Scientist: A leucine on a helix of bacterial acyl carrier protein sits at the center of the site I am looking at, with glutamates nearby. The binder is an antibody Fv.

The target reads: MTNIEKYNNAFVEVFGVEIAVLDDGFSKDSVDAWDSVHQLNIIALLEESLDIMFDPEDIMEFTSYGKGREILKKYDVEL

The starting antibody reads: VH: QVQLVQSGAEVKKPGASVKVSCKAFGYSFILFLIHWVRQAPGQGLEWVGWIFPYDGDTNYAQKFQGRVTMTRDTSISTAYMELSRLRSDDTAVYYCARAFVLRTELDIWGQGTMVTVSS VL: DIQMTQSPSSVSASVGDRVTIACRASESITNGLNWYQQRPGKAPQLLIYATTNLQSGVPSRFSGSGSGTDFTLTINSLQPEDFATYYCQQGDDGRLTFGGGTKLEIK

Modelled complex:
Amino acid sequence: MTNIEKYNNAFVEVFGVEIAVLDDGFSKDSVDAWDSVHQLNIIALLEESLDIMFDPEDIMEFTSYGKGREILKKYDVEL
Amino acid sequence: QVQLVQSGAEVKKPGASVKVSCKAFGYSFILFLIHWVRQAPGQGLEWVGWIFPYDGDTNYAQKFQGRVTMTRDTSISTAYMELSRLRSDDTAVYYCARAFVLRTELDIWGQGTMVTVSS
Amino acid sequence: DIQMTQSPSSVSASVGDRVTIACRASESITNGLNWYQQRPGKAPQLLIYATTNLQSGVPSRFSGSGSGTDFTLTINSLQPEDFATYYCQQGDDGRLTFGGGTKLEIK
């Protein structure tokens, strides 16, 4: 699987959404199901699939699809 | 490399308490649930409960409510299960195992800790 | 809590045989069913999650199926290392229950 496929799959699995709804505006503020538990589950899935370990501040700031793409640049993950 | 390593075997008398530890290696400890599952000699698997190391939240099987306490120390990536007022039918191997939050399967198991309760 | 009834409790089989183990839930489950293998003296190991998915490293001779209340684990062409005890497990509502186990013995 490519990195973008791994990234999208994490959201599809946690939120039960189709890939088509995923854009930079898909966020804690716009998605009612997005709470701390779902956010941590996204993080755990990405750490396992991308073989990285997020810093604590990045975990807390991972509040949208777009923000997550930005954060992953820090870890040299090309999407 | 992902593994859970548990504390050693314990022998206890009825009425005592036991505290079993479970140390996580090779993954982000606070992001996964730790379940505790026990198995009496020659018997099946019995769920005791879980702890979420991120915030310390717990969920205990009704059978153990009031006798079990699950805690963790995030600074050393270690979960604990304490069982009080032990009786002979608490004799079992106690396992810790991890699960992704929101998932139900236990993908990594500790080696087990034998707890023997005898007079 | 949801009770899991596993059958048979034991089965004798030979290397090369096909074995099917059944698991029935007391009410319909929605988060799928998980299967574990436990060799004597060892911790259980995850075989199958979410009813049909093989865990990484599990041989393709293992397969899972089912829905609702009725689930099966199938082992095609038994190997010597497959003689173990098998458990099903569900986790709806964040509370886990296991089947009673099926001991698979060499004939």

Colleague: That is target L40, numbering sequentially along each chain, as I also do for the antibody. Every structure and binding effect here is computed, not measured. Each design is compared with the baseline, the best so far.

Scientist: Will the target be bound less tightly after heavy-chain L31->I?

Colleague: Yes, far less tightly, the prediction says. In CDR-H1, L31 rests against target L40, I43 and A44. Isoleucine yields no reliable binding arrangement, perhaps because branching nearer the backbone fits this patch poorly.

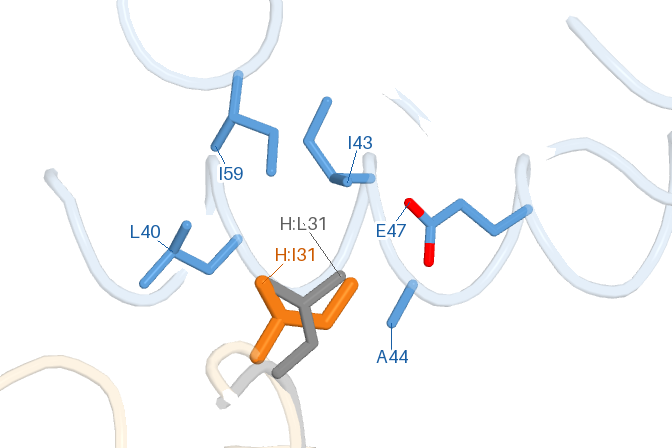
Heavy-chain L31->I, with the old side chain gray, the new one orange, and target L40, I43 and A44 blue. Throughout, dashed lines are the polar contacts of just the one model drawn; only those that persist from model to model count as bonds in the text.

Scientist: Does heavy-chain V101->Y make the antibody stickier?

Colleague: No, it is predicted to be much less sticky. This CDR-H3 valine touches target V37 and has a backbone hydrogen bond to target N41. The tyrosine design cannot be placed confidently, so crowding by its ring is only a guess.

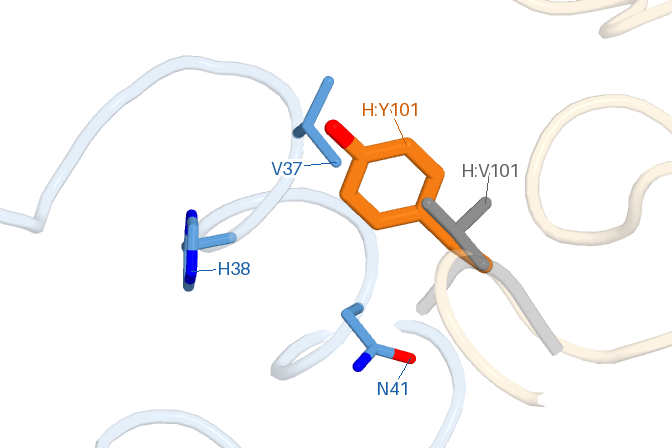
Heavy-chain V101->Y, laid onto the earlier design's pose, with target V37, H38 and N41.

Scientist: Does heavy-chain L31->F help it stick better?

Colleague: No, modelled binding is far worse. No dependable pose emerges, but a rigid ring may be too bulky where leucine meets target L40, I43 and A44.

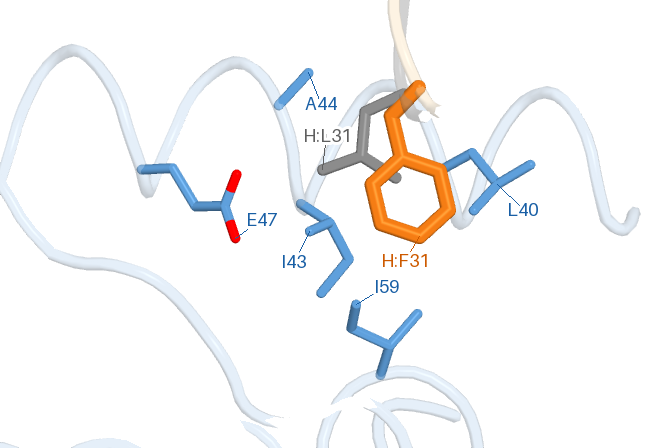
Heavy-chain L31->F beside target L40, I43 and A44.

Scientist: Does heavy-chain F32->R improve binding, or is it a liability?

Colleague: It improves predicted binding and becomes the baseline. In CDR-H1, phenylalanine lies against target A44 and E48. Arginine keeps the A44 contact and forms a salt bridge with E48, plausibly a better match for that acidic edge. Heavy-chain R98 loses its own bridge to E48, while heavy-chain L31 reaches target E47.

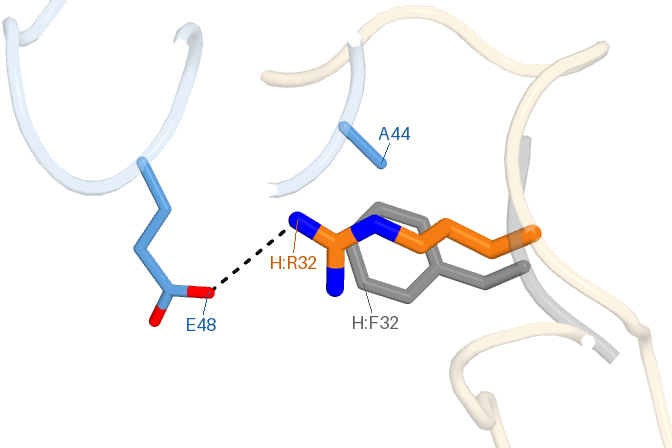
Heavy-chain F32->R beside target A44 and E48.

Scientist: True or false: relative to that baseline, heavy-chain V101->P favors binding.

Colleague: True, by a large predicted margin, and it is carried forward. Valine touches target V37, whereas proline sits against target N41. Heavy-chain F100 also gains contact with N41, and heavy-chain L102 makes a backbone hydrogen bond to it. Proline's restricted backbone may shape the loop around this asparagine, outweighing the loss of heavy-chain R32's salt bridge.

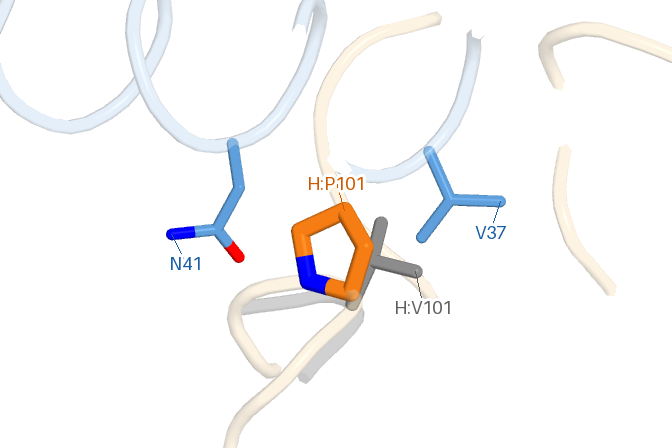
Heavy-chain V101->P beside target V37 and N41.

Scientist: Will the target be held less tightly after heavy-chain P101->I?

Colleague: Yes, less tightly in the model. Isoleucine keeps target N41 and adds L40, while heavy-chain R32 and F100 regain target E48. However, heavy-chain F100 loses target N41, heavy-chain L102 loses target V37, and heavy-chain Y54 loses target M60. The loop seems to sit less well without proline.

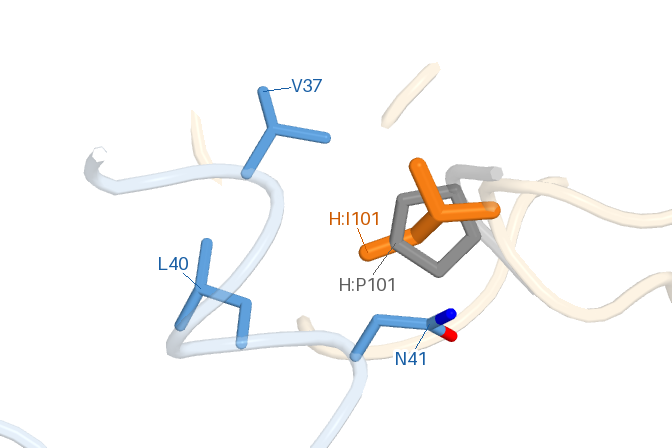
Heavy-chain P101->I beside target V37, L40 and N41.

Scientist: Is the antibody stickier with heavy-chain F100->H?

Colleague: No, it is expected to be far less sticky. This CDR-H3 phenylalanine covers target N41, A44 and L45. Histidine gives no trustworthy pose; its smaller, polar ring probably suits the alanine and leucine poorly.

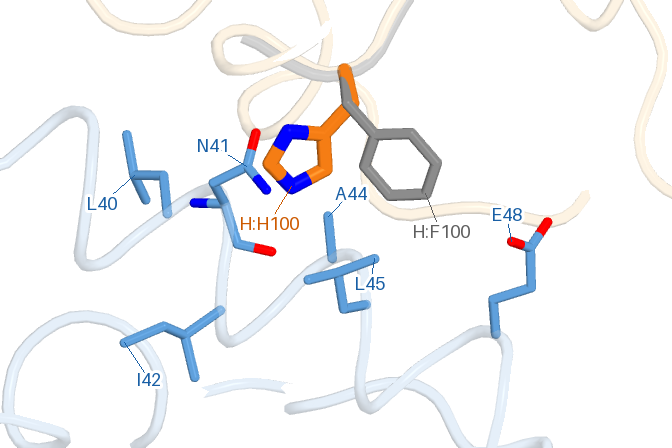
Heavy-chain F100->H, laid onto the earlier design's pose, with target N41, A44, L45 and E48.

Scientist: What about heavy-chain Y54->R: does it stick better?

Colleague: No, computed binding is much worse. From CDR-H2, tyrosine meets target S36, L40 and M60. The arginine design's placement is uncertain, but those uncharged residues offer no obvious partner for its charge.

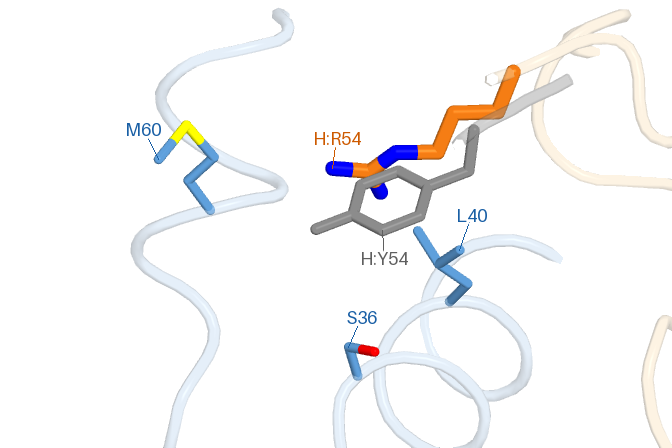
Heavy-chain Y54->R beside target S36, L40 and M60.

Scientist: Is heavy-chain R32->K an improvement or a liability?

Colleague: A large predicted liability. Lysine trades arginine's contact with target A44 for a salt bridge to target E48. Heavy-chain F100 gains E48, and the acidic heavy-chain D107 is no longer close to that glutamate. But target N41 loses both its F100 contact and its hydrogen bond with heavy-chain L102. Those losses may matter more than the improved charge pairing.

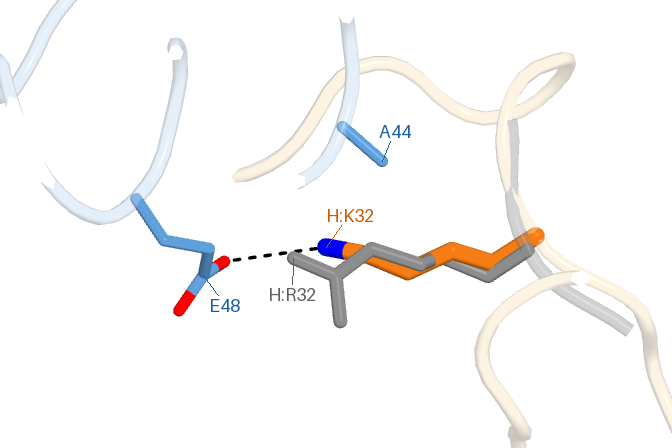
Heavy-chain R32->K beside target A44 and E48.

Scientist: True or false: heavy-chain F52->L favors binding over the baseline.

Colleague: True in the prediction, and this becomes the baseline. Both side chains contact target L40 from CDR-H2. Elsewhere, heavy-chain S28 gains a hydrogen bond to the backbone of target F54, and heavy-chain R32 recovers its bridge to target E48. The smaller leucine may let the antibody settle more favorably.

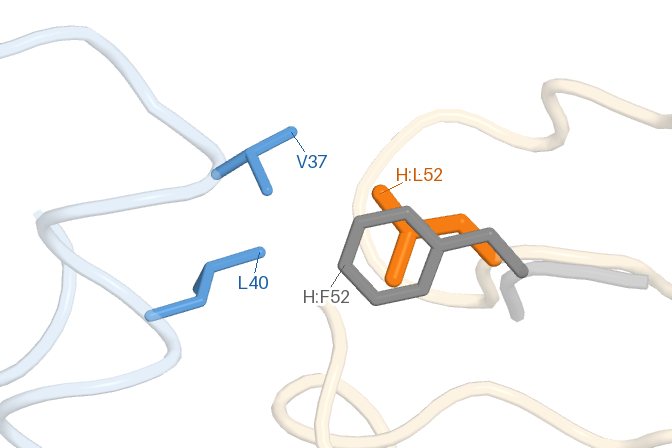
Heavy-chain F52->L beside target V37 and L40.

Scientist: Will the target be bound less tightly after heavy-chain R103->K?

Colleague: No, about equally tightly, as modelled. Either residue bridges from CDR-H3 to target E13, suggesting that positive charge is what counts here. The baseline keeps arginine.

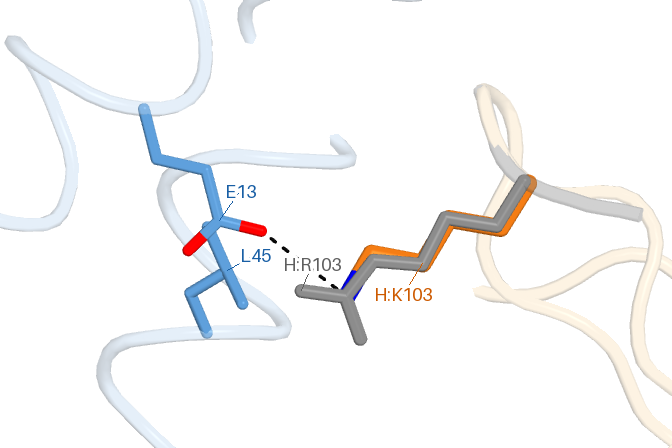
Heavy-chain R103->K beside target E13 and L45.

Scientist: Does heavy-chain S28->R make it stickier?

Colleague: No, far less sticky by prediction. This CDR-H1 serine hydrogen-bonds to target E47 and the backbone of target F54. Arginine instead forms a salt bridge with E47 and leans on target M53. Heavy-chain Y54 gains target I59, but heavy-chain I30 loses it, and heavy-chain L31 loses target L40 and E47. The long side chain appears to displace its neighbors.

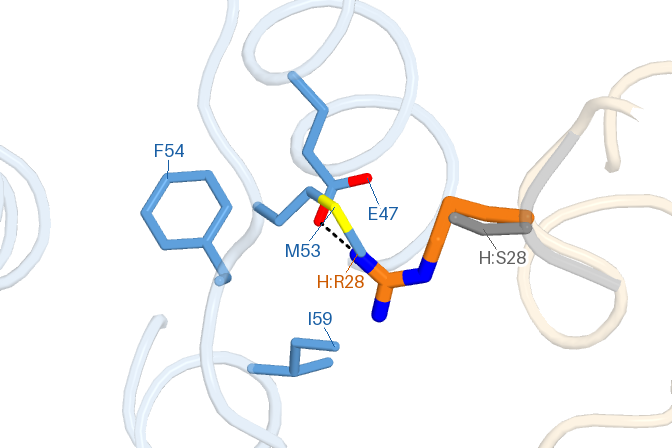
Heavy-chain S28->R, with the old binder laid onto the new pose, near target E47, M53, F54 and I59.

Scientist: Would it stick better with heavy-chain L31->M?

Colleague: No, predicted binding falls sharply. Leucine now nestles among target L40, I43, A44, E47 and I59. Methionine leaves the pose unresolved; its flexible, unbranched chain may not reproduce that fit.

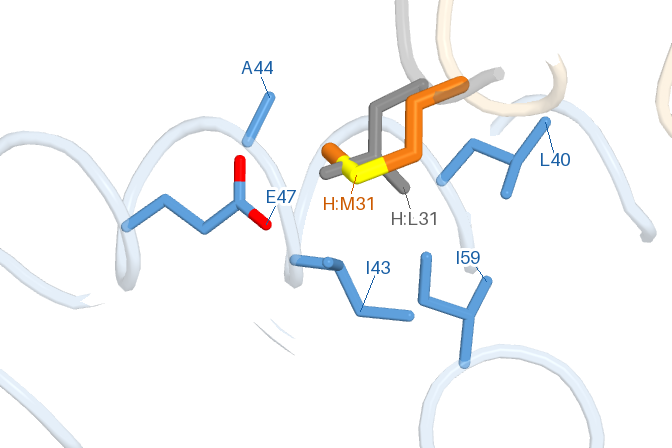
Heavy-chain L31->M beside target L40, I43, A44, E47 and I59.

Scientist: Does heavy-chain Y54->L improve binding, or is it a liability?

Colleague: It is a liability in the model. Both residues touch target L40, so the contacts do not explain the difference.

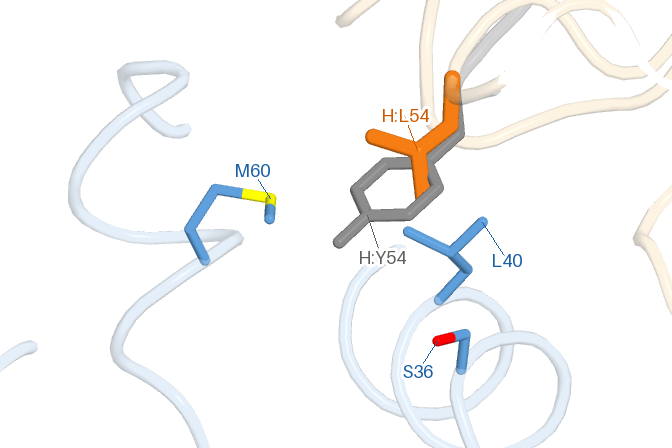
Heavy-chain Y54->L beside target S36, L40 and M60.

Scientist: True or false: against the current baseline, heavy-chain P101->V favors binding.

Colleague: False; it is predicted to disfavor binding. Proline lies against target L40 and N41, while valine touches target V37 and L40 and makes a backbone hydrogen bond to N41. That bond apparently does not compensate for proline's influence on the loop.

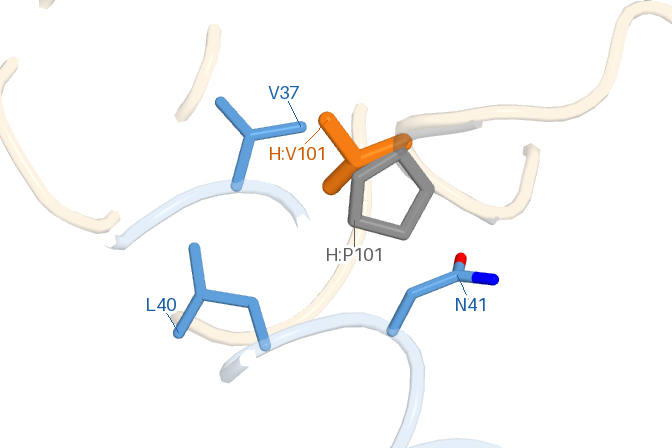
Heavy-chain P101->V beside target V37, L40 and N41.

Scientist: Which design comes out best overall?

Colleague: Heavy-chain F32->R + F52->L + V101->P, with the light-chain sequence unchanged. It is predicted to bind far better than the start, with a confidently modelled interface.

Its sequence is: VH: QVQLVQSGAEVKKPGASVKVSCKAFGYSFILRLIHWVRQAPGQGLEWVGWILPYDGDTNYAQKFQGRVTMTRDTSISTAYMELSRLRSDDTAVYYCARAFPLRTELDIWGQGTMVTVSS VL: DIQMTQSPSSVSASVGDRVTIACRASESITNGLNWYQQRPGKAPQLLIYATTNLQSGVPSRFSGSGSGTDFTLTINSLQPEDFATYYCQQGDDGRLTFGGGTKLEIK

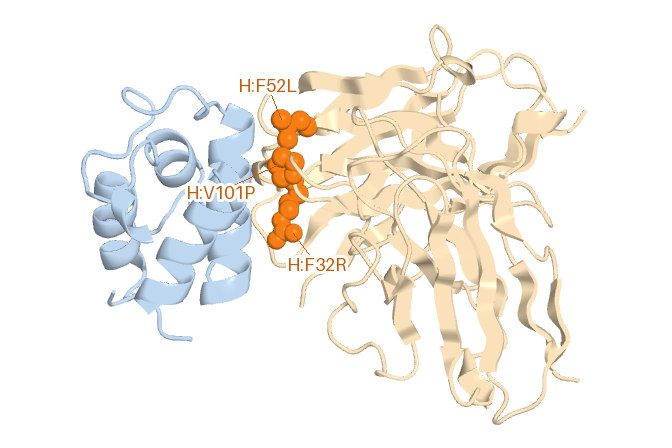
The final complex, with the target pale blue, the antibody pale orange, and heavy-chain F32->R + F52->L + V101->P as orange spheres.

Scientist: So what does this target want from a binder?

Colleague: The predictions favor closely fitted nonpolar side chains around target L40 and A44: heavy-chain L31, L52 and F100, alongside the ring of Y54. They favor heavy-chain P101, with its neighbors F100 and L102 engaging target N41. At the acidic edges, they prefer small, hydrogen-bonding heavy-chain S28 by target E47, heavy-chain R32 by target E48, and either arginine or lysine at heavy-chain 103 by target E13.

On the heavy-chain side, they argue against isoleucine, phenylalanine or methionine at 31, arginine at 28, lysine at 32, arginine or leucine at 54, histidine at 100, and tyrosine, isoleucine or valine at 101. Similar chemistry does not ensure a similar fit, and a new salt bridge can accompany weaker predicted binding when neighboring contacts are lost.